The target is a pyridoxamine 5'-phosphate oxidase family protein from Lentzea, possibly a single domain of it, and the binder is a minibinder.

Target sequence: MPLTREECLGLLRSVRVGRIIFTQHALPAVRPVPYRVDDGALIVRLPDDVPVYAAHDTVVAFEADDVSQDVACSWTVTVVGHAVEHPDPDQPGRWLLIPVEMVSGRRILEPCTYSE
Starting binder, the first template: MKTIKEKFLEEVLKTLKIAKKNWKNYSKEEKKTARRALSSIIEVLEAMGVDYDFGTDPPISSSKVFPDLN

The predicted pose of the binder on its target:
Amino acid sequence: MPLTREECLGLLRSVRVGRIIFTQHALPAVRPVPYRVDDGALIVRLPDDVPVYAAHDTVVAFEADDVSQDVACSWTVTVVGHAVEHPDPDQPGRWLLIPVEMVSGRRILEPCTYSE
Amino acid sequence: MKTIKEKFLEEVLKTLKIAKKNWKNYSKEEKKTARRALSSIIEVLEAMGVDYDFGTDPPISSSKVFPDLN
């Protein structure tokens, strides 16, 4: 069964690394990135070799999952949003804000008929 | 006004067009990275409910954009 938006946001808060999907030098790429959730948006740190202009003002996708814990509770969440440079530049690194404009999530394994 | 789904699809098609133009100049590792990213993009489109029939005859078929993509 598909997860609700609030379930997806809750799961996104439970891990600290996901994958951003974007263009880099006119080539589609997927990169692991640290992130956090902030009021219906993702704040994502870009790798040092990715310039902000490669992702600023573009529509990107983001995925997170957790398959390293209890397999019965494994999940994946996908986000799509219009990414912009983070407006607070005093933090170290280069950051994007990705509004969670669309989110979809699912359990990786079907059977959750037993309580944990 | 375009939806986020239409915008993402538009960016995907733009990226594929550029990648097709430059494909011969990409290293083996860059091509491998691009193929993995394309797989992720397809799954994202499915997660968004964008159900174009691109496996054989879709408007966003990678074979139409990259006829010699290997």

Every structure, contact and binding effect described here came out of a computation; none was measured at the bench.

The first variant carried p.Glu30Ala, on the binder's second helix, and was predicted to be neutral, so the template stayed as it was. In the template, Glu30 lay against the target's Leu27. Alanine is too short to do more than graze that leucine, while the binder's Ala37 picked up a contact with the target's Val30. A charged carboxylate probably gains little from lying against a greasy leucine, which would explain why trimming it cost so little.

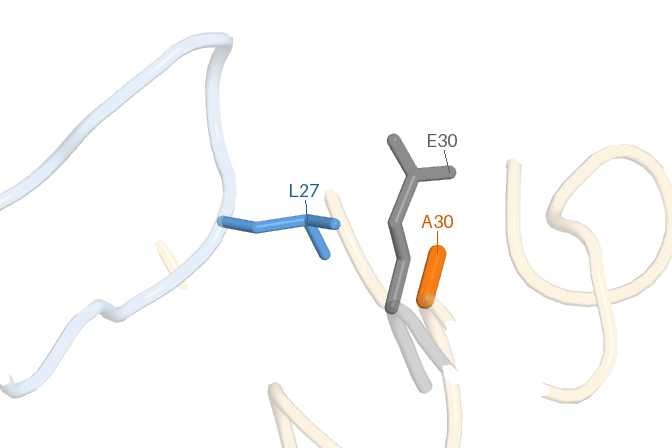
Close-up of p.Glu30Ala near the target's Leu27, with the old side chain in gray, the new one in orange and the target in blue. Here and below, any dashes link polar atoms that lie close in one sampled model; only those that persist from model to model count as bonds in the text.

The next variant was p.Met48Tyr, near the end of the same helix, and it was inferior to the template by the score. Met48 sat on Val80 and Met102, two apolar side chains on the target's strands. The model did not settle on a trustworthy placement for the tyrosine variant, so its new contacts cannot be read. One plausible reason for the loss is that tyrosine brings a polar hydroxyl to an apolar patch. The methionine was kept.

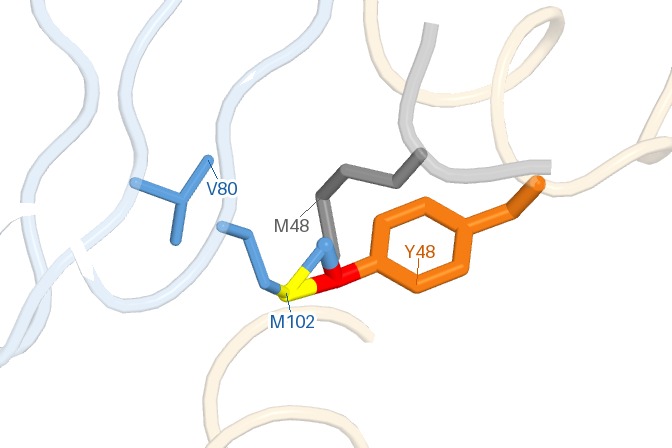
Close-up of p.Met48Tyr beside the target's Val80 and Met102.

p.Ala37Val followed, at the middle of helix 2, and was computed to be unfavorable. Ala37 rested on the target's Pro28 and Ala29, where the chain runs into a strand. The predicted complex was again too uncertain to show where the valine went. Since valine is simply a larger apolar side chain, the likeliest inference is that there is little spare room here. The template did not change.

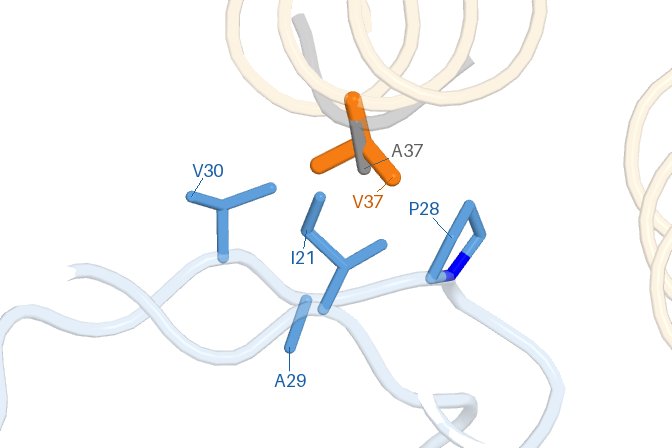
Close-up of p.Ala37Val, with the target's Ile21, Pro28, Ala29 and Val30.

p.Thr3Ser, at the binder's N-terminal end, was predicted to be neutral. Neither the threonine nor the serine made a lasting contact with the target, and both are small side chains with a hydroxyl, so a flat result is what one would expect. The template carried on with Thr3.

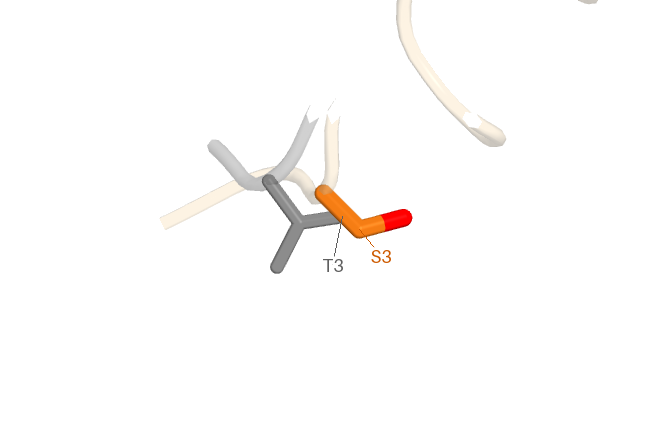
Close-up of p.Thr3Ser, where no target residue is close enough to be drawn.

With p.Glu30Leu the run returned to position 30, and the swap was neutral by the score. Leucine kept the contact with the target's Leu27, now as one apolar side chain against another. Elsewhere the binder's Thr15 gained a hydrogen bond to Thr23 of the target, and Ala37 touched Val30. On paper that looks like an improvement, yet none was predicted, and the contacts do not say why. Glu30 remained in the template.

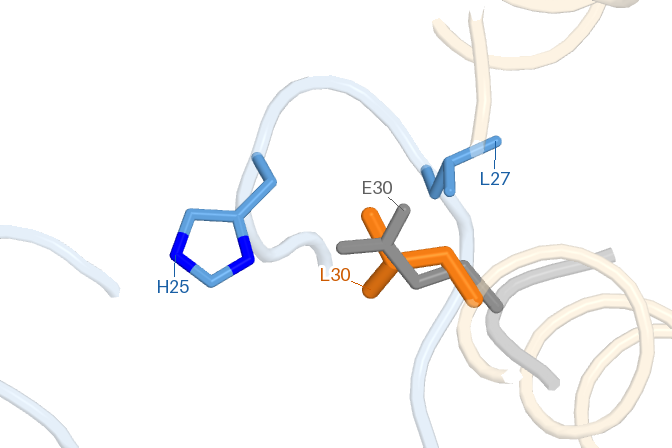
Close-up of p.Glu30Leu beside the target's His25 and Leu27.

p.Tyr26Ala, in the loop between the two helices, was likewise computed to make no real difference. The binder's Tyr26 used its side chain to hydrogen-bond the backbone of the target's Ala26, and it also lay on the target's Leu27. The alanine variant lost the hydrogen bond and nearly all of the leucine contact, and the binder's Glu30 came away from Leu27 too. The only gain was Ala37 meeting Val30. So much lost contact would suggest a penalty, and the contacts do not explain why none appeared. The tyrosine stayed.

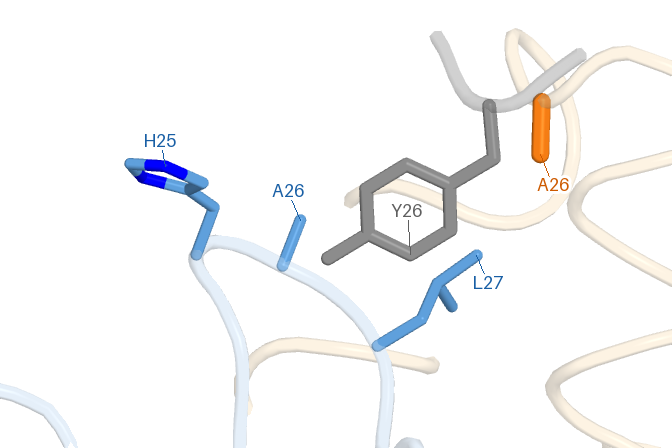
Close-up of p.Tyr26Ala near the target's His25, Ala26 and Leu27.

The variant p.Val44Leu, on helix 2, was predicted to be strongly deleterious. Val44 nestled against Ala61, Glu63 and Thr78 on the target's strands. No reliable arrangement emerged for the leucine variant, so there are no new contacts to compare. Leucine is just one carbon larger and equally apolar, which points to size or shape, rather than polarity, as the probable problem. The template kept its valine.

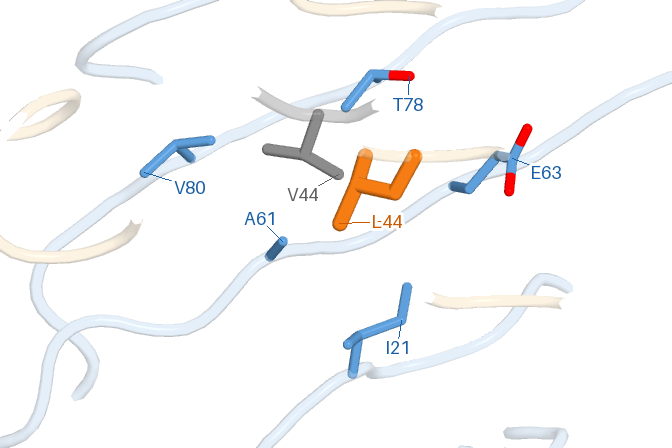
Close-up of p.Val44Leu, with the target's Ile21, Ala61, Glu63, Thr78 and Val80.

p.Glu11Gln, on the first helix, was superior to the template by the score and became the new template. Glu11 had only skimmed the target's Val59. The glutamine side chain hydrogen-bonded to the backbone of Val59 and lay more fully against that residue, while Ala37 added a contact with Val30. Glutamine is close to glutamate in size but carries no charge, so it is probably easier to settle against a strand that offers an apolar side chain and a polar backbone.

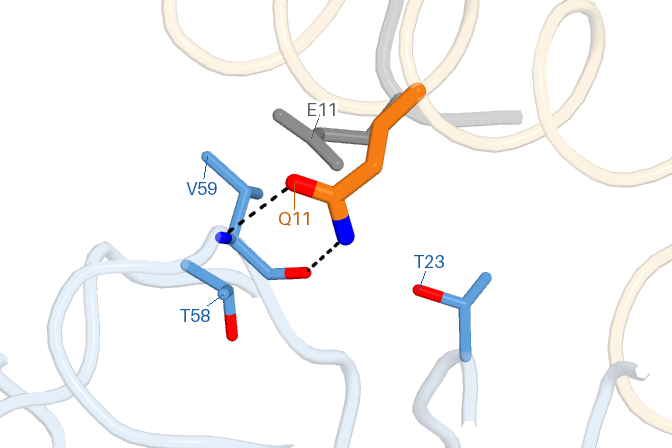
Close-up of p.Glu11Gln at the target's Thr23, Thr58 and Val59.

On this Gln11 template, p.Met48Phe was predicted to be neutral. The methionine had touched Val80 and Met102; the phenylalanine reached those and also Thr78, Val103 and Ser104. Nearby, the binder's Ile4 gained His82 and Met102 but let go of Val80, and Ala47 lost Thr78. The broad aromatic ring covered more of the target, but the rearranged neighbors may have offset that. Met48 was retained.

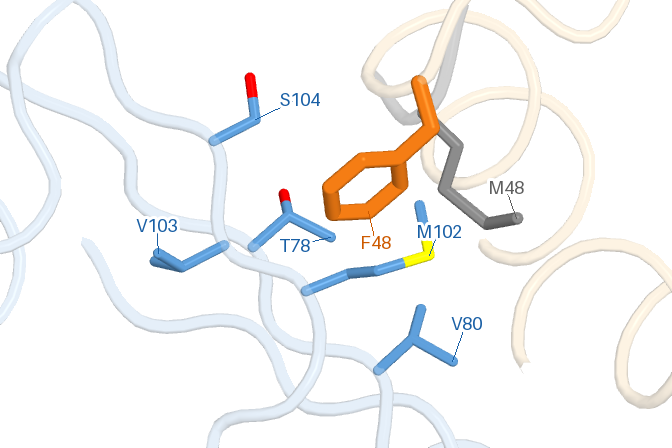
Close-up of p.Met48Phe against the target's Thr78, Val80, Met102, Val103 and Ser104.

p.Thr33Asn, near the start of helix 2, was computed to be favorable, and the template now carried Gln11 and Asn33 together. Thr33 had no lasting contact with the target in the previous template. The asparagine side chain formed a hydrogen bond to the backbone of the target's Val30. There was a price elsewhere: Phe8 lost Val60, and Ala47 lost both its contact with Thr78 and the hydrogen bond its own backbone had made to Ser104. The likely reason for the net gain is that asparagine's longer, polar side chain can satisfy a backbone group that threonine left alone.

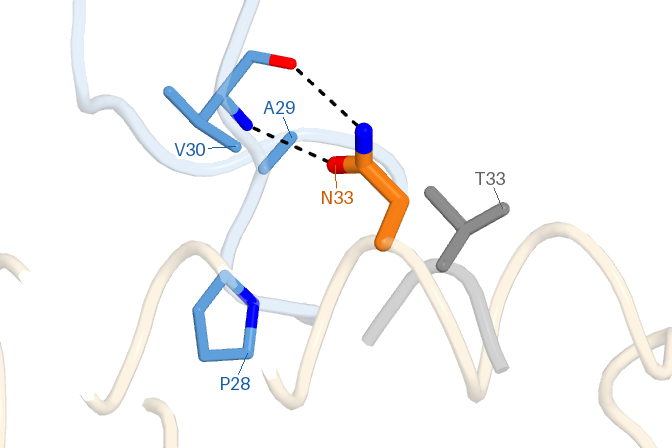
Close-up of p.Thr33Asn near the target's Pro28, Ala29 and Val30.

p.Met48Phe was then tried in this newer template, and once more the swap was neutral by the score. Here Met48 touched only Met102, whereas the phenylalanine spread over Thr78, Val80, Met102, Val103 and Ser104, and Ile4 also gained Met102. The larger ring again brought more contact without a predicted benefit, and the contacts alone do not account for that. The methionine held its place.

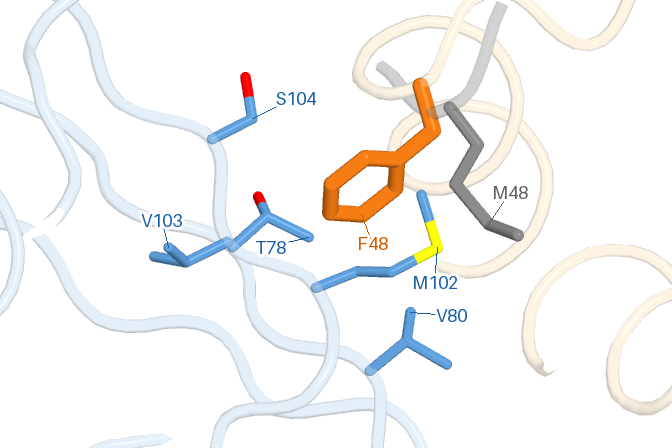
Close-up of p.Met48Phe in the Asn33 template, with the target's Thr78, Val80, Met102, Val103 and Ser104.

p.Tyr26Ala also came back in the Asn33 template and was again predicted to be neutral. By now Tyr26 hydrogen-bonded to the backbone of both His25 and Ala26 of the target, besides lying on Leu27. Alanine gave up the hydrogen bonds and most of the leucine contact, and the binder's Ala34 lost Leu27 as well. The absence of a penalty, seen in two templates, suggests that these contacts contribute less than they appear to. The template was unchanged.

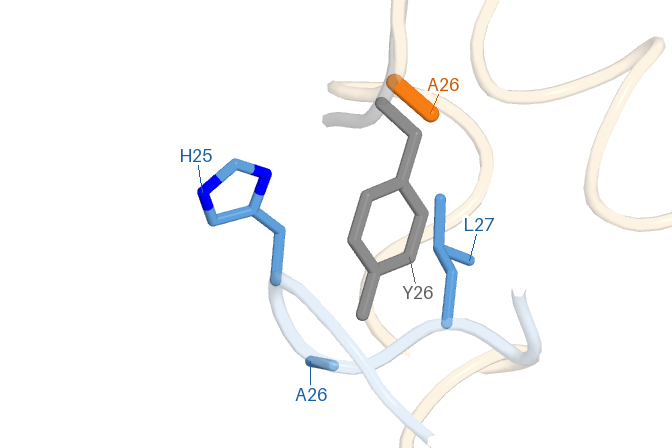
Close-up of p.Tyr26Ala in the Asn33 template, beside the target's His25, Ala26 and Leu27.

At the same position, p.Tyr26Met was computed to be unfavorable. Methionine stayed on Leu27 but could not replace the tyrosine's hydrogen bonds. That loss cannot be the whole story, because alanine lost them too without harm. What set this variant apart was farther away: Asn33 lost its hydrogen bond to Val30, and Trp23 as well as Ala34 came off Leu27. Phe8 regained Val60, and Ala47 regained Thr78 and its backbone hydrogen bond to Ser104. The disturbance around Asn33 may be what hurt. Tyr26 stayed.

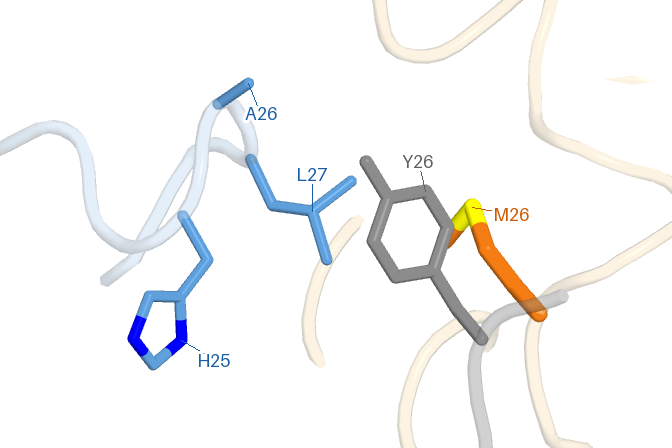
Close-up of p.Tyr26Met near the target's His25, Ala26 and Leu27.

p.Ala37Phe was predicted to be strongly deleterious. Ala37 had rested on Pro28, Ala29 and Val30; the phenylalanine contacted Ile21, Thr23, Pro28 and Val30 instead. Around it, Phe8 moved onto Thr23, Gln11 gained a hydrogen bond to Thr23, and Thr15 switched its hydrogen bond from the side chain of Thr23 to the backbone. Thr15 and Trp23 both lost Leu27. The aromatic ring found partners, but its bulk probably forced the surroundings to shift. The template kept the alanine.

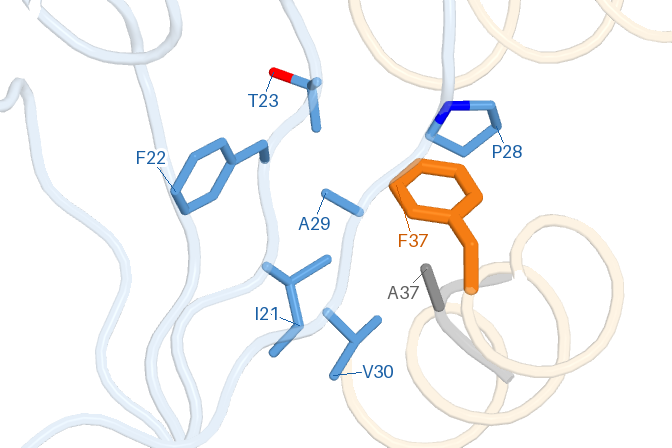
Close-up of p.Ala37Phe among the target's Ile21, Phe22, Thr23, Pro28, Ala29 and Val30.

The variant p.Ile18Phe + p.Ala37Phe + p.Phe66Val was also strongly inferior by the score. On helix 1, residue 18 remained on the target's Ala26 after the swap. Phe37 made the same contacts as it had alone, and again Thr15 and Trp23 lost Leu27. In the C-terminal loop, Phe66 had covered Pro28, and the shorter valine did not reach it. Since p.Ala37Phe was harmful by itself, it may well have driven this result, but the shares of the other swaps cannot be separated. The template stood.

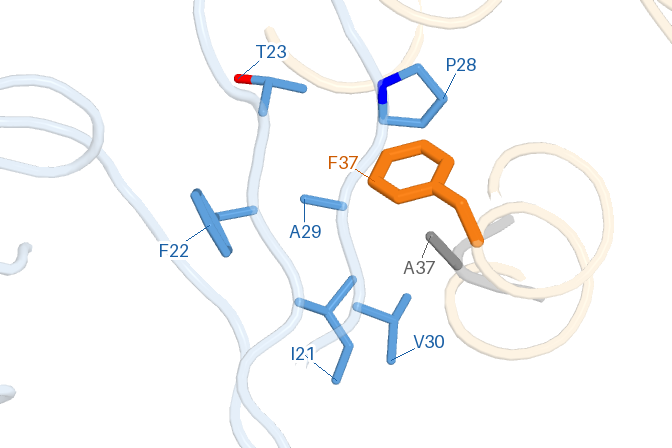
Close-up of p.Ala37Phe in the triple variant, with the target's Ile21, Phe22, Thr23, Pro28, Ala29 and Val30.

p.Leu16Val + p.Lys32Ala + p.Met48Phe was computed to be favorable and replaced the template. On helix 1, Leu16 had touched Pro28, a contact the smaller valine did not keep. Lys32, on helix 2, had no lasting contact before or after its swap. Phe48 covered Val80, Met102, Val103 and Ser104, where Met48 had touched only Met102, and Ile4 gained Met102. It is tempting to credit the phenylalanine, but alone it had been neutral in this same template, so the benefit belongs to the combination and the contacts do not resolve it further.

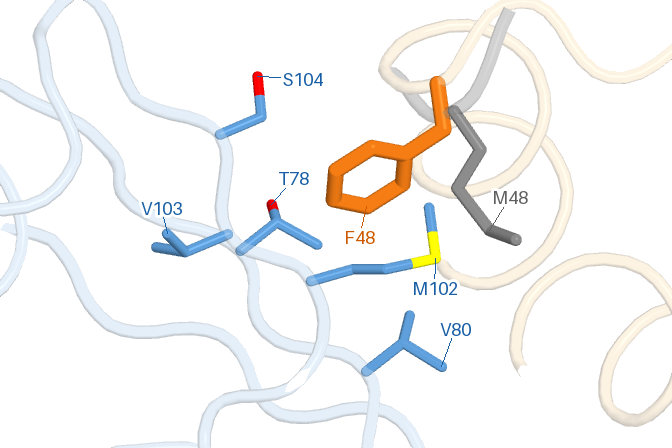
Close-up of p.Met48Phe in the triple variant, with the target's Thr78, Val80, Met102, Val103 and Ser104.

That last variant was the best of the run, and superior to the starting binder by a large margin in the predictions. It carries p.Glu11Gln + p.Leu16Val + p.Lys32Ala + p.Thr33Asn + p.Met48Phe.

Final binder: MKTIKEKFLEQVLKTVKIAKKNWKNYSKEEKANARRALSSIIEVLEAFGVDYDFGTDPPISSSKVFPDLN

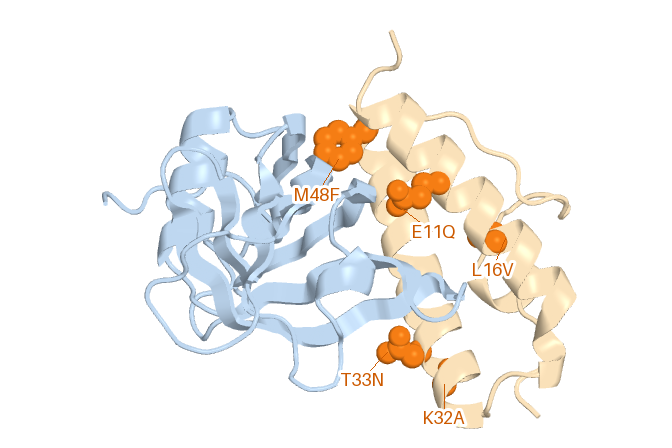
The whole final complex, with the target in pale blue, the binder in pale orange and the side chains that differ from the start as orange spheres.

Taken together, the predictions favor a binder that lays two helices across the target's strands, with apolar side chains over the apolar surface and neutral polar ones where the backbone is within reach. Ile4, Phe8 and residue 48 cover the patch around Val59, Val80 and Met102. At 48, methionine and phenylalanine both serve, with phenylalanine in the best design, while tyrosine was unfavorable in the one template where it was tried. Around the target's Leu27, the binder gathers Thr15, Ala19, Trp23, Tyr26 and Ala34. Position 26 tolerates tyrosine or alanine but not methionine.

The clearest single gains came from uncharged amides that hydrogen-bond to the target's backbone: glutamine at 11, facing Val59, and asparagine at 33, facing Val30. The clearest warnings concern size. Position 37 should stay alanine, since valine and phenylalanine both did worse, and position 44 should stay valine, since even leucine was strongly unfavorable. Position 30 accepted glutamate, alanine or leucine alike, so it is a poor place to look for improvement. The valine at 16 and the alanine at 32 are best treated as part of a package, because neither was tested alone. Glu43, which sits near the target's Glu63 with the same charge, was never varied and remains an open question.